# Tuning a minibinder against a pyridoxamine 5'-phosphate oxidase domain

The target, a protein from Actinomycetota containing a putative pyridoxamine 5'-phosphate oxidase domain: MSVRIDPTQVAGAVARRPFAYVITVSSDDGPHVRAVVAQWLGESFVARVGRRTTNNVEETGTATIVWPPLSVGERRHEYDDHTVIADCSAKCRDNGDSHELTAKPKGAVWHRPAK

The starting minibinder, 94 residues long: MKVSKKEAKKALDRMWELVEELEEAAEEGDKERFKKLGKEFKEAYKIAKQTDDLRIKKYAYAAVAIVEGKKYYAKEVYGWKDEDFEDISFGFDD

Here is the predicted structure of the unmutated complex.
């Protein structure tokens, strides 16, 4: 079951979620996934990523960010048991030994398994 | 085509049910149950990813990401070992 989140509301929706996963397309056997702390800066999420994520983003211009549900004991509100999934346009910038992802949400949902 | 949209959607739904059960098993320290559920999760993923439907693929990848995160947490916090995850690896590295 998915409930749409307006892209401009994603930052508020994930404000209590401590970290996320960045998914990018890989030419290998599966998706490439990296755990990040995604920080909202104006219009975009910013996160530190590695070379595989950077290479994938440089070729596709996109990333999907997934925020898991809050832990059971931390759930207080209606959507705290939902995963947030955001489709983003994305860029990466090389800062010496680190890479910085900038990801702007274009579409997002609250997602939970159907009963 | 490898599988129908209906088949892939059914497998995807099963994946997301298993995400919740895997989380429960990890929090309870139940390695045997986690392995058993993980194998079922992997089989469902194999079906779901064979679709041409990009939305189903995206949601399958999201489920994989959450399970990989649960594996990482179990290793770092509960001291689980690599052999506890032998049959459920999807490629988490940079």
């Amino acid at each position: 079951m998915s409930v749409r989140i307006d892209p401009t509301q994603v930052a508020g929706a994930v404000a209590r979620r401590p970290f996320a996963y960045v998914i990018t397309v890989s030419s290998d056997d599966g998706p490439h996934v990296r755990a990040v702390v995604a920080q909202w800066l104006g219009e975009s999420f910013v996160a530190r990523v590695g070379r595989r994520t950077t290479n994938n983003v440089e070729e596709t211009g996109t990333a999907t960010i997934v925020w898991p549900p809050l832990s059971v004991g931390e759930r207080r509100h209606e959507y705290d048991d939902h995963t947030v999934i955001a489709d983003c346009s994305a860029k990466c910038r090389d800062n010496g030994d680190s890479h910085e992802l900038t990801a702007k949400p274009k579409g997002a949902v609250w997602h939970r398994p159907a009963k | 085509m490898k599988v129908s949209k209906k088949e892939a959607k059914k497998a995807l739904d099963r994946m997301w049910e298993l995400v919740e059960e895997l989380e429960e098993a990890a929090e309870e320290g139940d390695k045997e149950r986690f392995k058993k559920l993980g194998k079922e999760f992997k089989e469902a993923y194999k079906i779901a990813k064979q679709t041409d439907d990009l939305r189903i693929k995206k949601y399958a990848y999201a489920a994989v990401a959450i399970v990989e995160g649960k594996k990482y947490y179990a290793k770092e916090v509960y001291g689980w070992k690599d052999e506890d995850f032998e049959d459920i690896s999807f490629g988490f590295d940079d």

The site is mostly a sheet of target strands, with hydrophobic Tyr21, Ile23, Val33, Val66 and Ile85 bordered by loops and charged residues. The binder meets it with helix 1, helix 3 and a C-terminal loop. All structures and binding effects here are model predictions rather than experimental findings.

## 1. What does valine in place of Ile66 do in helix 3?

Result: The mutation is predicted to boost binding, and this variant becomes the working design. Isoleucine packs against the target's Val66 and Thr83, while valine only grazes these and the target's Pro68 and Pro69. Losing a methyl group may let the helix settle more comfortably.

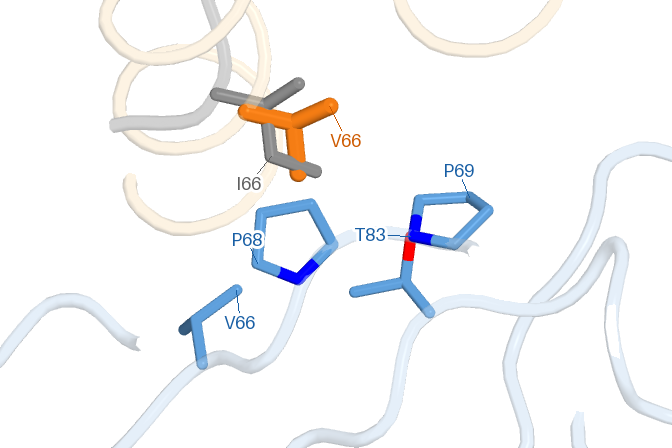
Valine in place of binder Ile66 beside target Val66, Pro68, Pro69 and Thr83, with the old side chain gray, the new one orange and the target blue. Each close-up shows one of several predicted models, with close polar atoms joined by dashes; only those that persist from model to model count as bonds in the text.

## 2. How does glutamate fare in place of Ala65 in helix 3?

Result: Predicted binding diminishes sharply, so alanine stays. It nestles against the target's Tyr21, Ile23 and Val66, whereas the variant has no reliable pose. This hydrophobic spot probably lacks room for a larger side chain, and burying a charge would add to the cost.

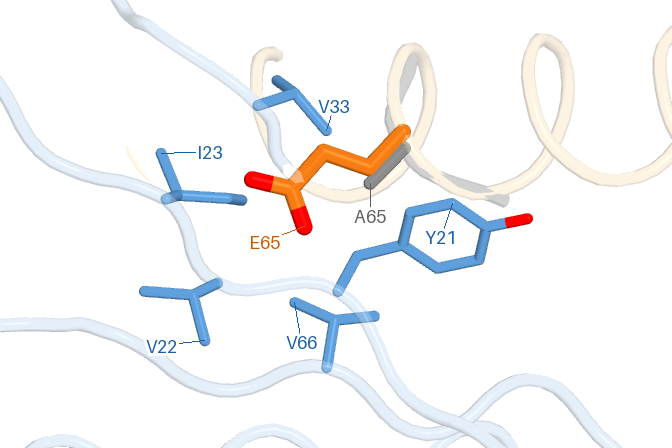
Glutamate in place of Ala65, overlaid on the earlier pose near target Tyr21, Ile23, Val33 and Val66.

## 3. What about tryptophan in place of Tyr61 and isoleucine in place of Phe92?

Result: Together they are predicted to boost binding, and both join the working design. In helix 3, tryptophan keeps tyrosine's contacts with target Ile23 and Pro31 and also reaches Val25. In the loop, residue 92 moves from target Pro31 to Tyr21 and Val33, while binder Asp93 gains hydrogen bonds to target His32 and the Val33 backbone. Either mutation could be responsible.

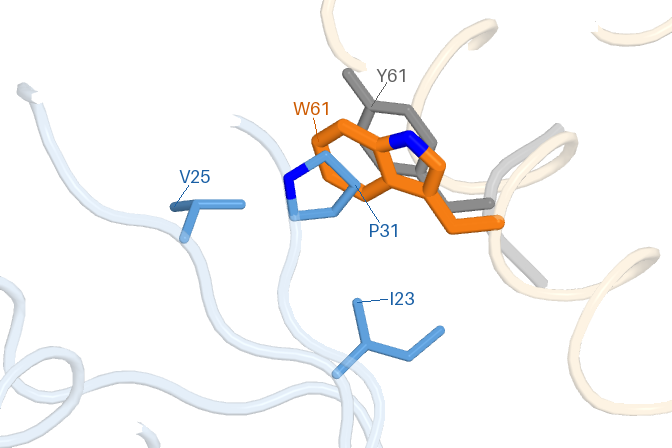
Tryptophan in place of Tyr61, with target Ile23, Val25 and Pro31.

## 4. What happens with glutamate in place of Ile92 in the loop?

Result: This is predicted to diminish binding, and isoleucine is kept. Its packing on target Tyr21 and Val33 gives way to glancing contact with His32, Val33 and Arg52, and binder Asp93 loses its hydrogen bonds to the target. A hydrophobic side chain here seems to anchor the loop.

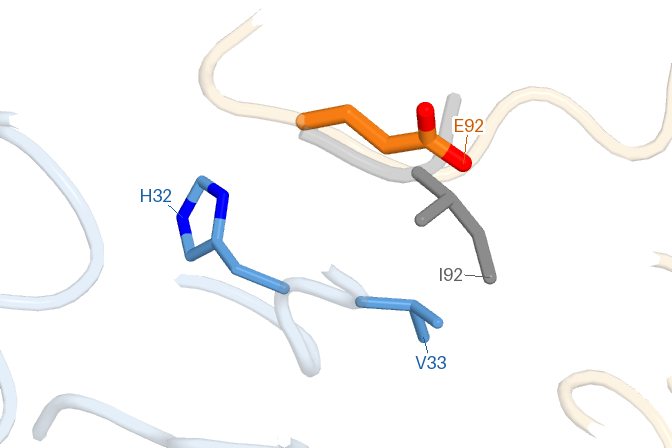
Glutamate in place of Ile92 near target His32 and Val33, with the old binder overlaid on the new pose.

## 5. How does lysine compare in place of Glu68 in helix 3?

Result: Predicted binding is essentially unchanged, and the working design keeps glutamate. Glutamate rests on target Tyr21, which lysine merely brushes. Binder Ala65 also loses contact with target Val66, as do binder Tyr72 and Tyr73 with target Phe19. The sign of the charge here appears to matter little.

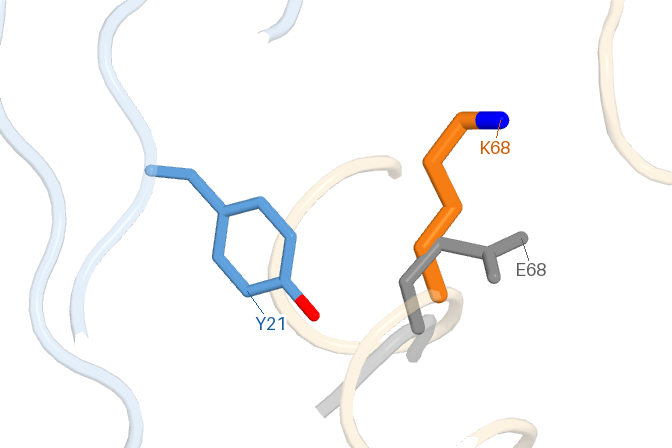
Lysine in place of Glu68, next to target Tyr21.

## 6. What does isoleucine in place of Ala65 do in helix 3?

Result: It is predicted to diminish binding greatly and is dropped. Alanine sits against target Tyr21 and Val66, but with isoleucine no convincing complex emerges. Since a hydrophobic replacement fares badly just as a charged one does, size is the likely constraint.

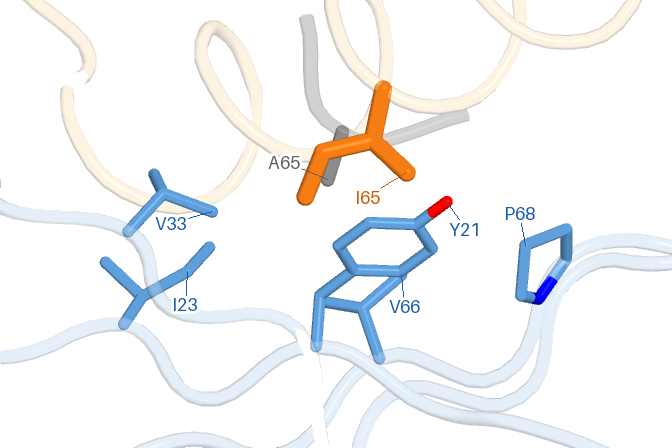
Isoleucine in place of Ala65, among target Tyr21, Ile23, Val33, Val66 and Pro68.

## 7. What about glutamine in place of Glu20 in helix 1?

Result: The model predicts diminished binding, so glutamate remains. It packs on target Arg112 and Pro113 and forms salt bridges with Arg112 and Lys115. Glutamine, similar in shape but neutral, retains only the Pro113 contact. Charge pairing plausibly helps here, though other side chains might compensate differently.

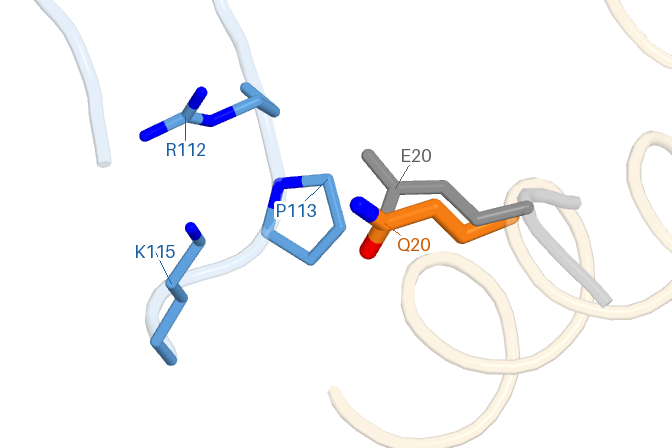
Glutamine in place of Glu20, with target Arg112, Pro113 and Lys115.

## 8. How does lysine fare in place of Glu27 in helix 1?

Result: Binding is predicted to diminish, and the variant is set aside. Glutamate lies against target Val72, which lysine hardly reaches. Binder Glu20 also loses its salt bridge to target Arg112, although binder Asp94 gains a hydrogen bond to target His32. Helix 1 may sit less well as a result.

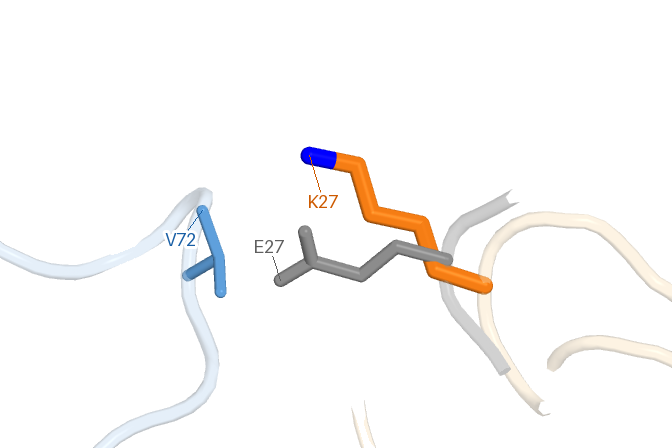
Lysine in place of Glu27, beside target Val72.

## 9. What happens with isoleucine in place of Tyr59 in helix 3?

Result: The mutation is predicted to diminish binding severely, so tyrosine stays. Its ring packs against target Ile85 and His111, and the variant cannot be placed with confidence. A shorter, branched side chain probably cannot cover the same surface.

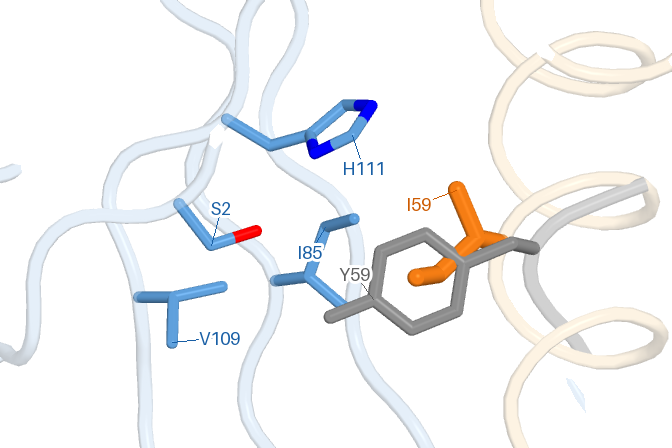
Isoleucine in place of Tyr59, with target Ser2, Ile85, Val109 and His111.

## 10. What about glutamine in place of Trp16 and valine in place of Gly69?

Result: Predicted binding diminishes steeply, and neither is kept. Trp16 in helix 1 covers target Thr83, His111 and Pro113, while Gly69 in helix 3 hydrogen-bonds through its backbone to target Tyr21. The variant has no dependable pose. Losing the broad ring, crowding the glycine's close approach, or both could explain this.

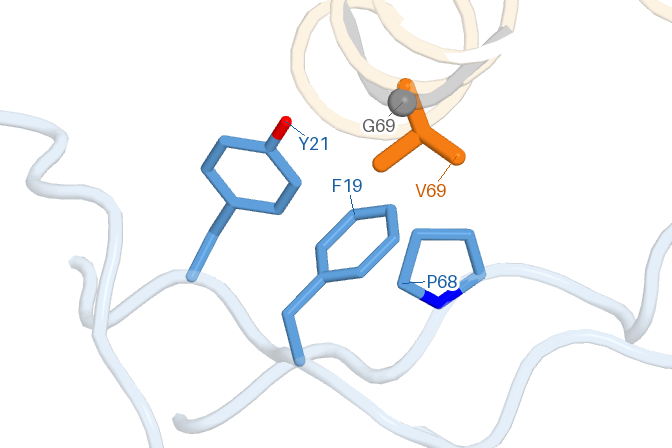
Valine in place of Gly69, overlaid on the earlier pose near target Phe19, Tyr21 and Pro68.

## 11. What does isoleucine do in place of both Glu20 and Glu27 in helix 1?

Result: The pair leaves predicted binding about level, and both glutamates stay. Ile20 touches target Pro113 but gives up the salt bridges to Arg112 and Lys115, while Ile27 packs on target Val72 as glutamate does. Those bridges therefore look dispensable in this combination. Hydrophobic contact may offset their loss, but the two mutations' effects cannot be separated.

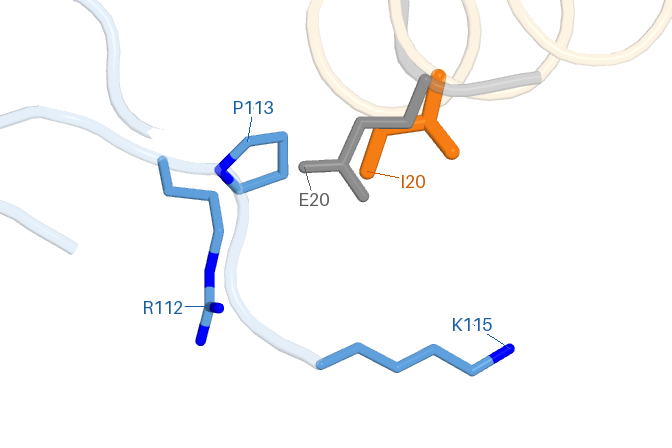
Isoleucine in place of Glu20, with target Arg112, Pro113 and Lys115.

## 12. How does phenylalanine fare in place of both Trp16 and Tyr72?

Result: This variant is predicted to diminish binding greatly and is discarded. Trp16 spans target Thr83, His111 and Pro113, and Tyr72 in helix 3 leans on target Phe19. With a smaller ring at one and no hydroxyl at the other, the pose becomes uncertain. Both variants that replace Trp16 fare badly, which suggests it matters, but each carries a second mutation.

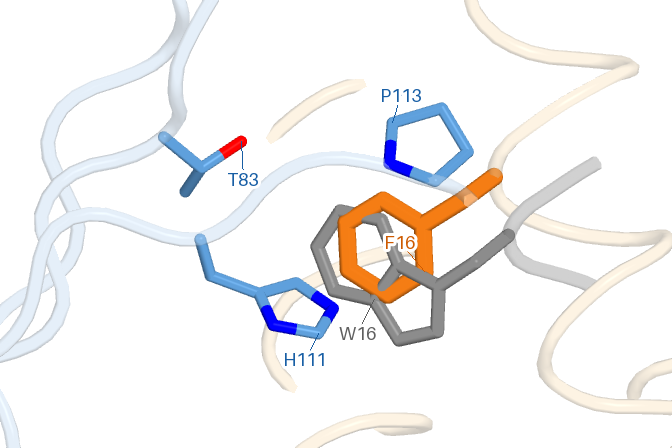
Phenylalanine in place of Trp16, with target Thr83, His111 and Pro113.

## 13. What happens with valine in place of Asp93 in the loop?

Result: It is predicted to boost binding greatly and enters the working design. Aspartate hydrogen-bonds to target His32 and the Val33 backbone, whereas valine packs on Val33. Its neighbors take up the bonding: binder Ile92 pairs with the Val33 backbone and packs on target Pro31, and binder Asp94 hydrogen-bonds to His32. Valine favors extended backbones, which may help the loop lie along the target strand.

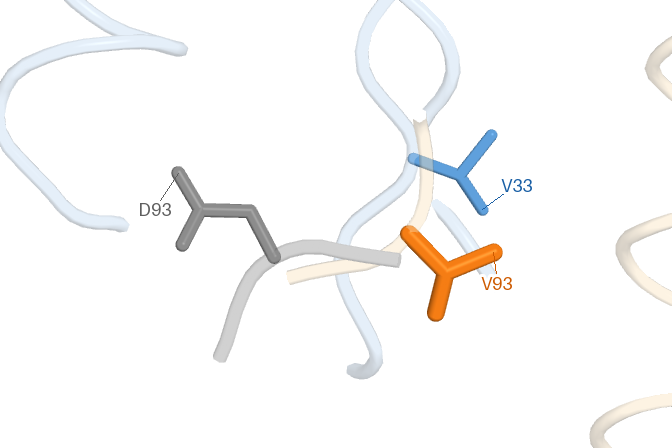
Valine in place of Asp93 near target Val33, with the old binder overlaid on the new pose.

## 14. What about tryptophan in place of Glu68 and threonine in place of Asp94?

Result: A large drop in binding is predicted, so neither is carried forward. Trp68 packs on target Tyr21 as glutamate does, and binder Val66 gains contact with target Pro69. Thr94, however, makes no lasting contact, whereas aspartate hydrogen-bonds to target His32 and the Val33 backbone and forms a salt bridge with Arg34. Binder Ile92 also lets go of Val33. The loosened loop is the likelier cause, though tryptophan may contribute.

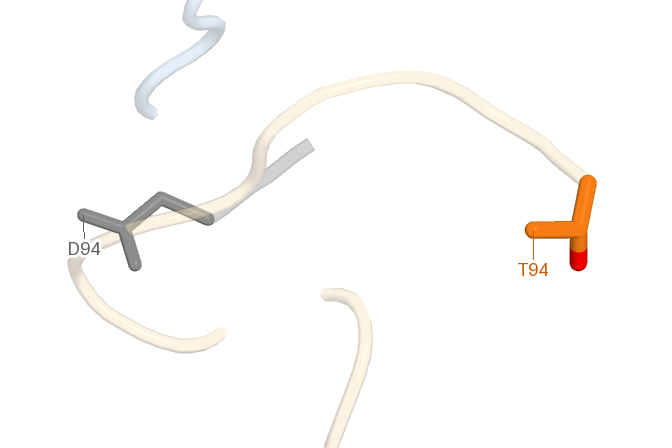
Threonine in place of Asp94, with the old binder overlaid on the new pose and no target residue close enough to draw.

## 15. How does leucine compare in place of Glu27 in helix 1?

Result: Leucine is predicted to diminish binding, and glutamate is retained. Both pack on target Val72. Binder Ala65, Tyr72 and Tyr73 lose contacts with target Val66 and Phe19, but the same losses accompany Lys68 without penalty, so the contacts leave this result unexplained.

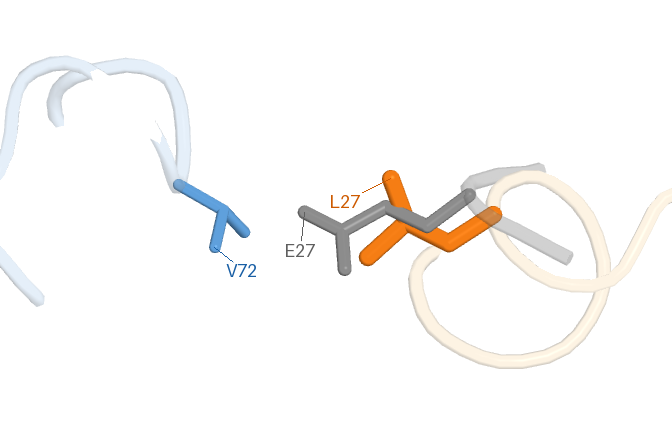
Leucine in place of Glu27, beside target Val72.

## 16. What about lysine in place of Glu23 and glycine in place of Asp94?

Result: Together they are predicted to diminish binding sharply, and the working design stands. Glu23 in helix 1 packs on target Val72 and pairs with Arg75, while Asp94 holds target His32, Val33 and Arg34. The variant has no trustworthy pose. Lysine may repel Arg75 and glycine cannot form the Arg34 salt bridge, so either could be at fault.

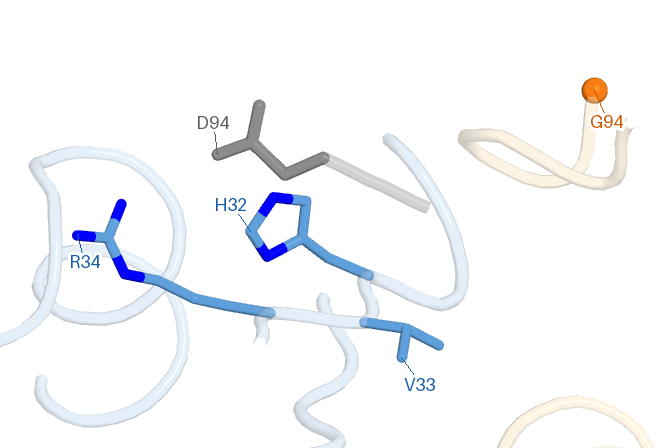
Glycine in place of Asp94, overlaid on the earlier pose near target His32, Val33 and Arg34.

## What this target wants

The best design is variant 13, which carries Trp61, Val66, Ile92 and Val93. It has a confidently modelled interface and is predicted to bind far better than the start.

Its sequence: MKVSKKEAKKALDRMWELVEELEEAAEEGDKERFKKLGKEFKEAYKIAKQTDDLRIKKYAWAAVAVVEGKKYYAKEVYGWKDEDFEDISFGIVD

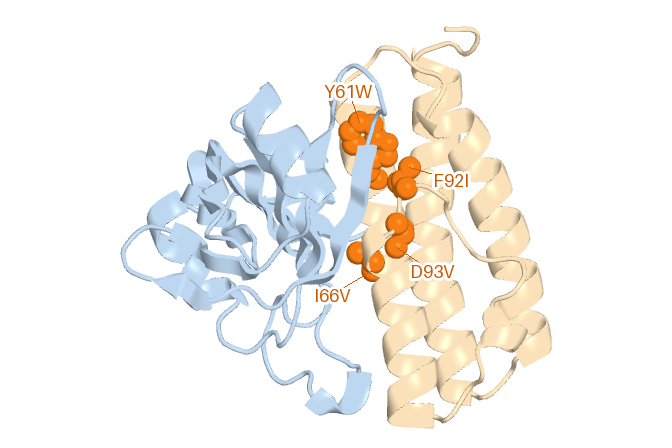
The final complex, with the target pale blue, the binder pale orange and side chains that differ from the start as orange spheres.

In binder helix 3, the predictions favor small residues against the sheet: alanine at 65, valine over isoleucine at 66, and possibly glycine at 69. Around them sit aromatics, with Tyr59 on target Ile85 and His111, Trp61 on target Ile23, Val25 and Pro31, and helix 1's Trp16 on target Thr83, His111 and Pro113. The evidence for Gly69 and both tryptophans comes only from paired mutations.

In the binder's loop, the predictions favor hydrophobic residues at 92 and 93 against target Val33, and probably aspartate at 94 facing target His32 and Arg34. Binder Glu20 and Glu23 complement target Arg112 and Arg75, while position 68 tolerates either charge.

The predictions argue against bulk at binder position 65, isoleucine at 59, acids at 92 or 93, glutamine at 20, and lysine or leucine at 27.